Designing a nanobody against an acylphosphatase-like protein from Parabasalia

Our starting design is a nanobody, modelled against a parabasalid protein with an acylphosphatase-like domain.

The target: MSATAYFTFHGHVQYAMFRQTIMRGAIKRGIEAGATNCTDDKNKVIATFRGDRAKIDDLVKTIGSGEVLNSWKAQVTSYEENKEGKAIEEHEVTNQNVDTIKWPGEVEIYIC

The starting nanobody: EVQLVESGGGLVQAGGSLRLSCVASGITGHLGMMAWYRQPPGNERDWVATISGDITKYADSVKGRFTVSRDNAKNTLYLQMNSLEPEDTATYYCWDENRLIWGQGTLVTVSS

Structure prediction before any mutation:
């Protein structure tokens, strides 16, 4: 059964290829995702996921593990689920555009 | 409104050095992930170097010759280019990944 879930991630999550890392984890699991850097807090990213709830929970637990996620040292220190959020198409980075964005450099993803 | 203005380009002989600057104006926060790209005449825009926090990364063609750095107090990104070759001739652009904006470019011509 498909679910839509909203999360806020805190940590070293902006300027670290974190939004791309989320999208790779979502693609791997066959779920839809969108993520946006919060302009009011450089340590904060909001995300929306849609798909199988168990796969959403697995992705969130994995990227929220506290481990360093990639070669840009993206790392989540805490996260929470929100009752509401943006639709996926309103986010800056989504499954649909992640491969068309000209990311400034390569990223090695360790965990997603 | 945030604007990126590159400077420091010019004509230099092969083996020479140049230092490019990219000043970000209209910023109320700090620079995030910033990059240099270059566009050789008649070619596509190619990634050169990226800096985010303490991490720097370089295209293979410039490793050991170019150094990217920044001064957050001045909102300025730098590219130190040493041991220049004619193949380094290009318009050099800075890129602000968090804001998804380009500068207008500065021309570097390396003569043999």

Every structure and change in binding here is computed, not measured. Numbering runs sequentially along each chain, without an antibody scheme.

The nanobody's CDR2 sits against the target's Trp72, while framework residues Tyr37 and Trp47 meet the target loop around Pro104. Met33 in CDR1 touches both patches and target Tyr15. In CDR3, Glu97 forms a salt bridge with target Arg19, and Asn98 hydrogen-bonds to target Asn37. Substitutions are always in the nanobody, and each design is compared with the best so far, the reference.

1. Taken on its own, A35K is predicted to disfavor binding. Ala35 in CDR1 only grazes target Pro104, and with lysine there is no reliable pose. A long, charged side chain probably fits poorly beside that nonpolar ring. We keep the starting design.

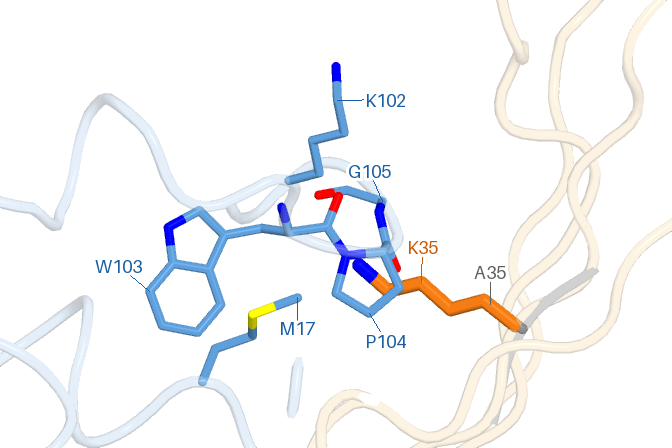
A35K laid onto the earlier pose near target Met17, Trp103 and Pro104, with the old side chain gray, the new one orange and target residues blue. Here and below, any dashes link polar atoms that lie close in one sampled model; the text follows the consensus of the predictions, so the two can differ.

2. In silico, G32N/A35V/S52A/N98G should raise affinity. In CDR1, Asn32 and Val35 rest against target Tyr15 and Pro104, which their smaller predecessors only brushed. Ala52 gives up serine's hydrogen bond to the target's Tyr15 backbone but stays against its Trp72. Gly98 loses contact with that tyrosine and uses its backbone to hydrogen-bond to target Arg19 and Asn37. Framework Glu44 also gains a salt bridge to target Lys102. We cannot divide the credit, and all four substitutions enter the reference.

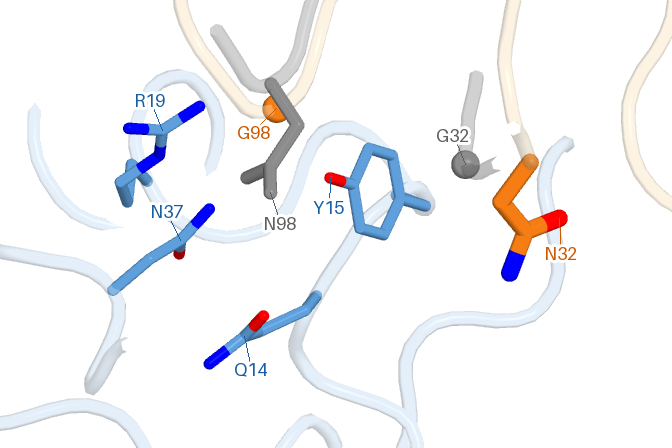
N98G and G32N with target Tyr15, Arg19 and Asn37.

3. Should V35K be made, predicted recognition of the target deteriorates sharply. Valine's packing against target Pro104 gives way to an uncertain pose. Lysine has now failed here in both backgrounds, suggesting a site for a compact, nonpolar residue.

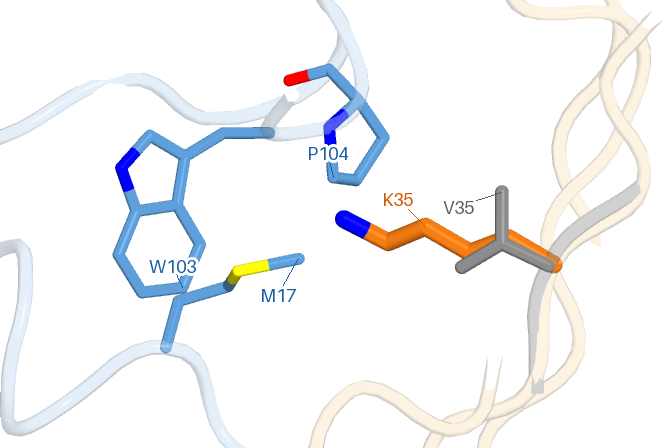
V35K laid onto the earlier pose near target Met17, Trp103 and Pro104.

4. Introduced into the reference, G98P produces a large predicted loss in binding. Gly98 reaches target Arg19 and Asn37 through its backbone. Proline has no amide hydrogen and restricts backbone shape, either of which could explain why no convincing pose emerges.

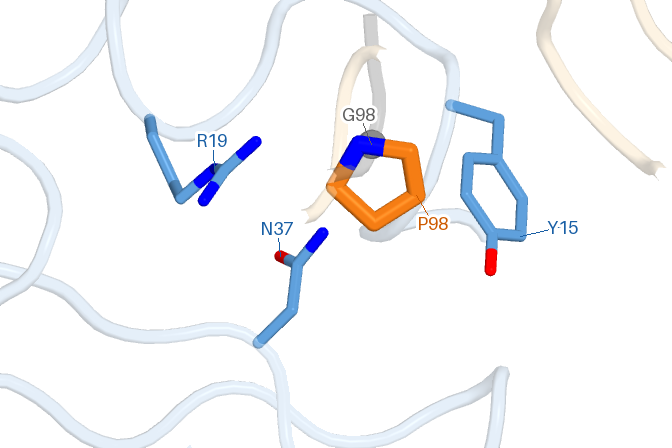
G98P with target Tyr15, Arg19 and Asn37.

5. Taken together, K57N/E97D/G98N/L100P appears in the model to disfavor binding strongly. In the reference, Lys57 lies against target Trp72 and Glu106, and Leu100 against target Glu92 and Trp103, while Glu97 and Gly98 hold target Arg19. The variant cannot be placed reliably, and with so much disturbed we cannot single out a cause.

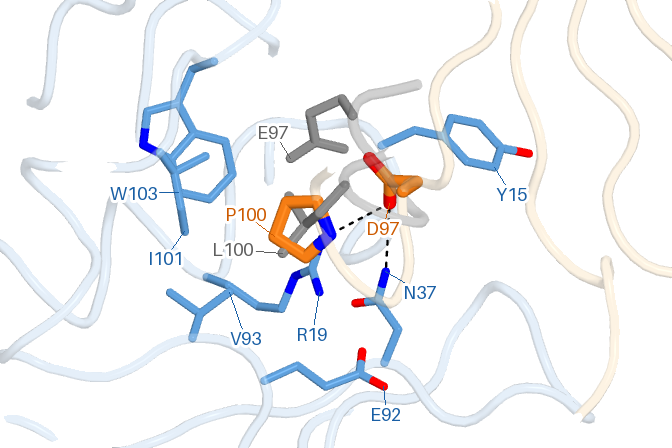
E97D and L100P with target Tyr15, Arg19, Glu92 and Trp103.

6. In silico, T50W/E97L should lower affinity greatly. Thr50 in CDR2 sits against target Trp72, where a bulky indole may not fit. Leucine at 97 can reproduce neither glutamate's salt bridge to target Arg19 nor its side-chain hydrogen bonding to the target backbone at Tyr15 and Met17. Either change could account for the unresolved pose.

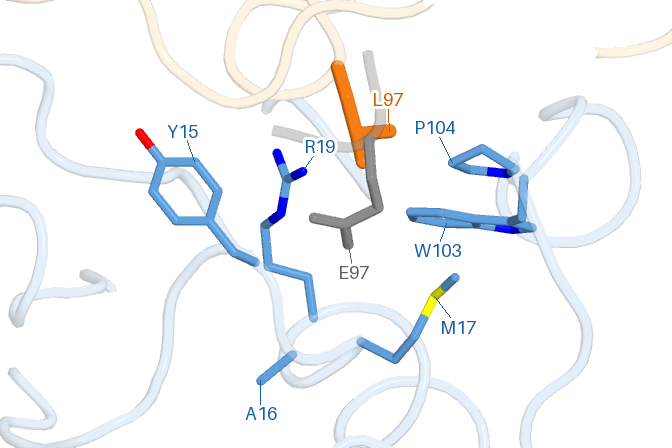
E97L with target Tyr15, Met17 and Arg19.

7. Should K57L/R99I be made, recognition is expected to deteriorate badly. Lys57 lies against target Trp72 and Glu106, and Arg99 hydrogen-bonds to target Tyr15. The branched hydrocarbons replacing them offer neither charge nor hydrogen bonding, which may be why the model finds no dependable pose.

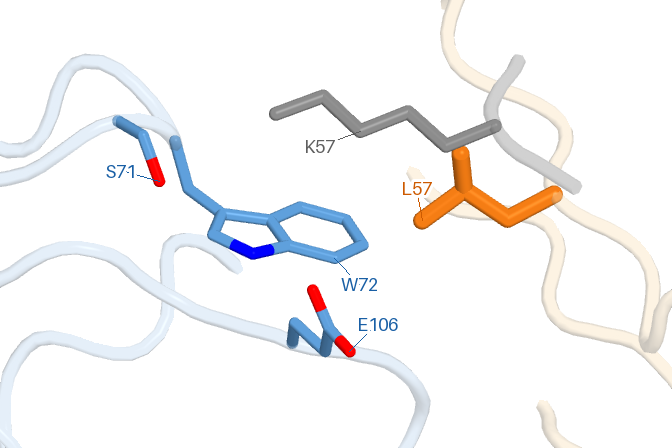
K57L with target Ser71, Trp72 and Glu106.

8. Introduced into the reference, D96E produces a steep drop in predicted binding, with no trustworthy pose. Asp96 hardly touches target Tyr15, so its contacts do not explain this. Perhaps the shorter side chain helps shape CDR3.

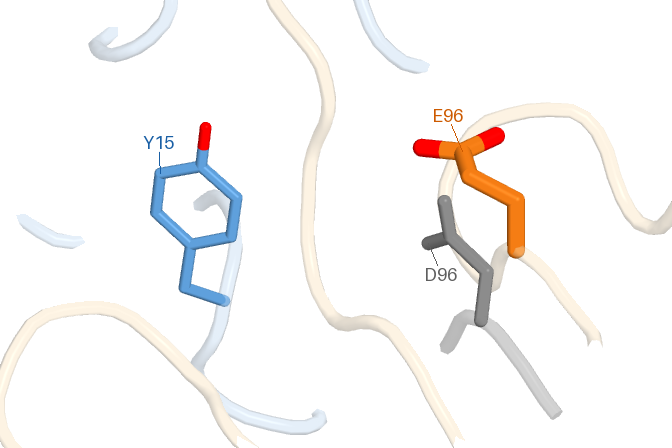
D96E with target Tyr15.

9. Taken as a pair, E97D/G98N is predicted to disfavor binding heavily, and the pose is again uncertain. Aspartate keeps the charge but may fall short of target Arg19 and the backbone at Tyr15 and Met17. Asparagine adds bulk where glycine's backbone meets target Arg19 and Asn37. These two substitutions from design 5 are thus damaging even without the others.

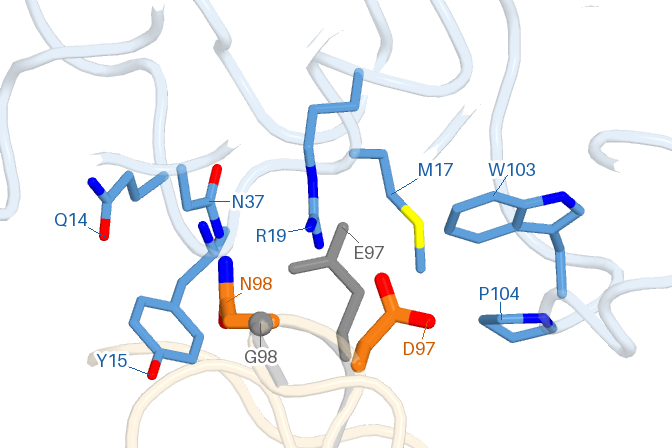
E97D/G98N laid onto the earlier pose near target Tyr15, Met17, Arg19 and Asn37.

10. In silico, I55M should raise affinity. Both side chains rest on target Trp72, but flexible methionine may fit the ring more comfortably. Nearby, Lys57 gains hydrogen bonds to target Ser71 and the Glu106 backbone. At target Lys102, the nanobody's Arg45 makes contact as Glu44 loses its salt bridge. Met55 joins the reference.

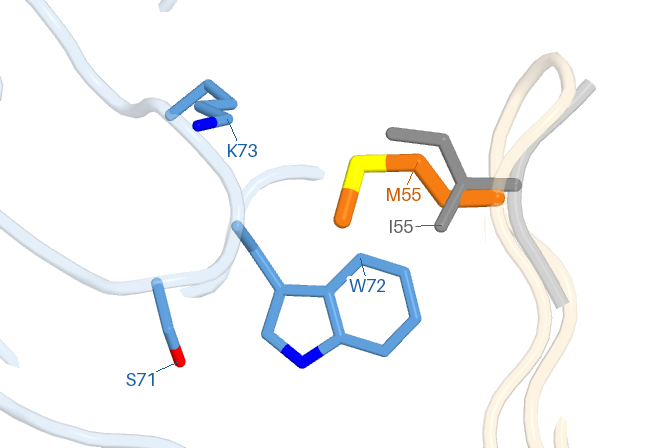
I55M with target Ser71, Trp72 and Lys73.

11. Should V35A/G98N be made, modelled recognition deteriorates severely, leaving no clear pose. This reverses half of design 2, shrinking the side chain against target Pro104 and restoring asparagine beside target Arg19 and Asn37. At least one of Val35 and Gly98 seems to matter.

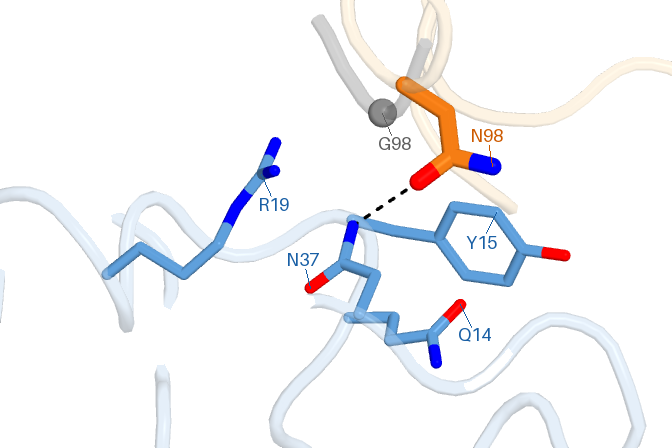
G98N with target Tyr15, Arg19 and Asn37.

12. Introduced into the reference, G29A produces a large predicted gain in binding. Neither residue makes lasting contact with the target, so the effect is presumably indirect, perhaps a stiffening of CDR1. Elsewhere, framework Lys63 gains a salt bridge to target Glu106, and Glu97 re-forms its hydrogen bond to the target's Tyr15 backbone. We carry Ala29 forward.

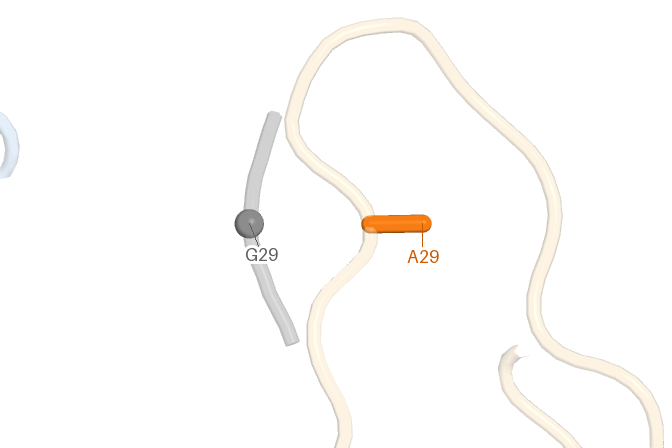
G29A, with the old binder laid onto the new pose and no target residue near enough to draw.

13. Taken together, L31Y/R99P appears to disfavor binding strongly in the prediction. Position 31 stays off the target, and position 99 only skims target Tyr15 before and after. The losses lie farther away, where Trp47 and Lys57 let go of target Glu106, hinting at a shift in how the nanobody sits.

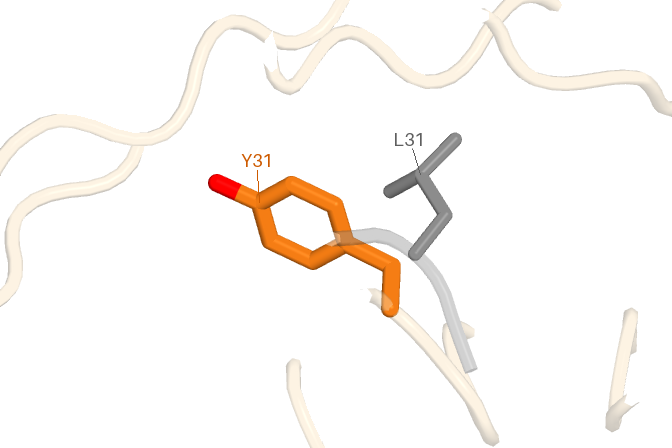
L31Y, with no target residue near enough to draw.

14. In silico, N32G/A52S/G53D/G98N should lower affinity substantially. Gly32 gives up most of the contact with target Tyr15, Ser52 stays against target Trp72, and Asp53 finds no steady partner. Asn98 still hydrogen-bonds to target Arg19 and Asn37, but neighboring Glu97 loses its hold on target Tyr15 and Met17, and the Lys63 salt bridge goes too. Every design containing G98N has fared much worse, though none tests it alone.

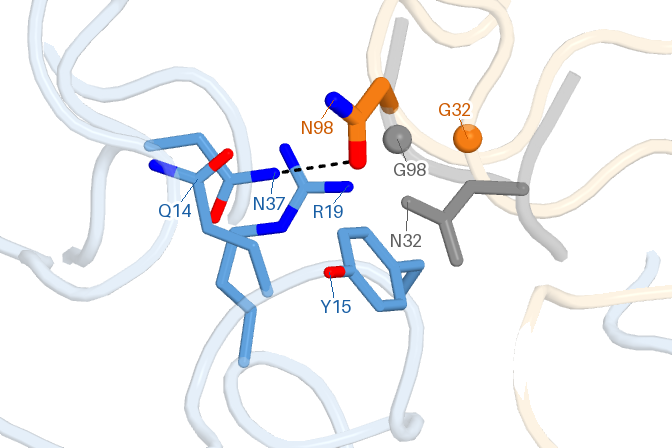
G98N and N32G with target Tyr15, Arg19 and Asn37.

15. Should N32Y/K57G be made, predicted recognition deteriorates markedly. Tyr32 lies against target Tyr15, as asparagine did. Gly57, however, scarcely reaches target Trp72 and loses lysine's hydrogen bonds to target Ser71 and Glu106. That makes K57G the likelier cause, although it is not isolated.

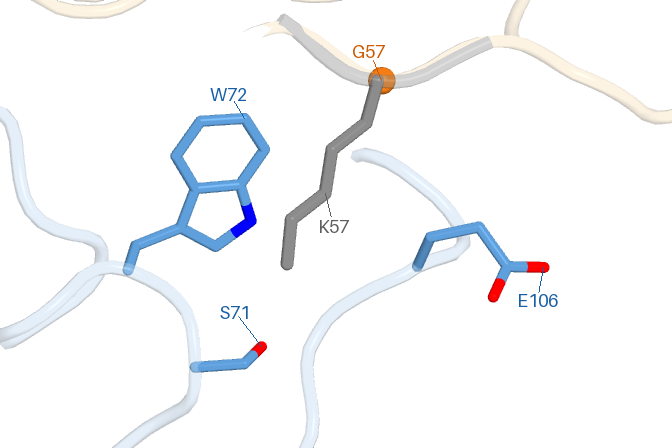
K57G with target Ser71, Trp72 and Glu106.

16. Introduced into the reference, R99P produces a large computed loss in binding. The faint contact with target Tyr15 persists, but Lys63 loses its distant salt bridge to target Glu106. Proline may distort CDR3 and tilt the nanobody. This substitution alone could account for design 13.

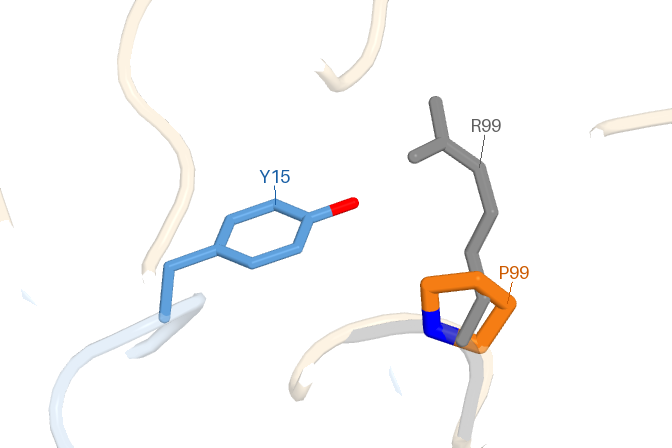
R99P with target Tyr15.

17. Taken as a pair, T28D/L31Y is predicted to favor binding. Neither CDR1 position had steady contact before. Now the backbone of Asp28 hydrogen-bonds to target Lys42, whose positive charge may also suit aspartate. Tyr31 brushes target Tyr15, and Asn32 gains a hydrogen bond to it. Both substitutions are kept, though their separate contributions are unknown.

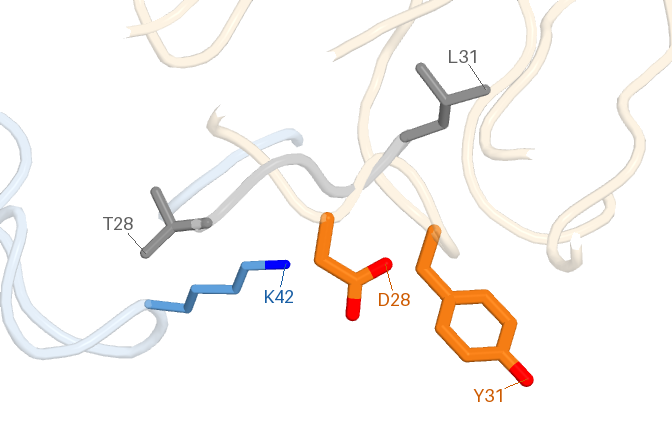
L31Y and T28D near target Lys42, with the old binder laid onto the new pose.

Design 17 is the best overall, carrying T28D/G29A/L31Y/G32N/A35V/S52A/I55M/N98G. It has a confidently modelled interface and is predicted to bind far better than the starting design.

Its sequence: EVQLVESGGGLVQAGGSLRLSCVASGIDAHYNMMVWYRQPPGNERDWVATIAGDMTKYADSVKGRFTVSRDNAKNTLYLQMNSLEPEDTATYYCWDEGRLIWGQGTLVTVSS

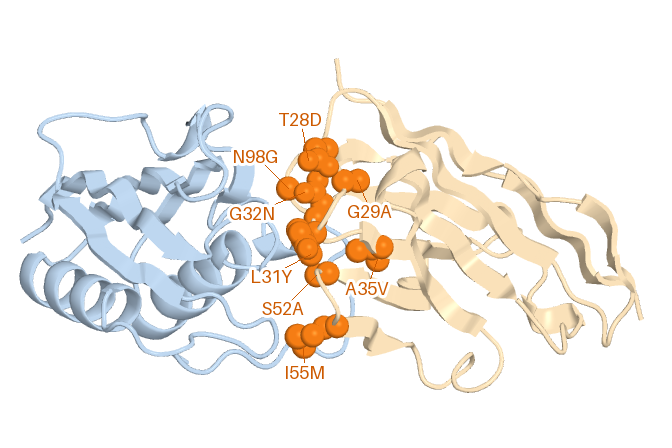
The final complex, with the target pale blue, the nanobody pale orange and side chains that differ from the start as orange spheres.

So what does this target want? Around its Tyr15, Arg19 and Asn37, the predictions favor a long acidic side chain at nanobody position 97 and glycine at 98, with Asp96 and Arg99 left alone. Against target Trp72, they favor small residues at 50 and 52, methionine at 55, and a lysine at 57 that also reaches target Ser71 and Glu106. The target loop from Ile101 to Glu106 suits a compact, nonpolar Val35, aromatic Tyr37, Trp47 and Trp95, and complementary charges from Glu44 and Lys63. In CDR1, the preference is for alanine at 29, Met33 against target Tyr15 and Met17, and hydrogen bonding from Asp28 and Asn32 toward target Lys42 and Tyr15. Many of these preferences rest on grouped substitutions or on contacts alone.

The clearest things to avoid are lysine at 35, glutamate at 96, and proline at 98 or 99. Replacing Lys57 or Glu97, or restoring Asn98, also accompanies predicted losses every time, though always alongside other changes.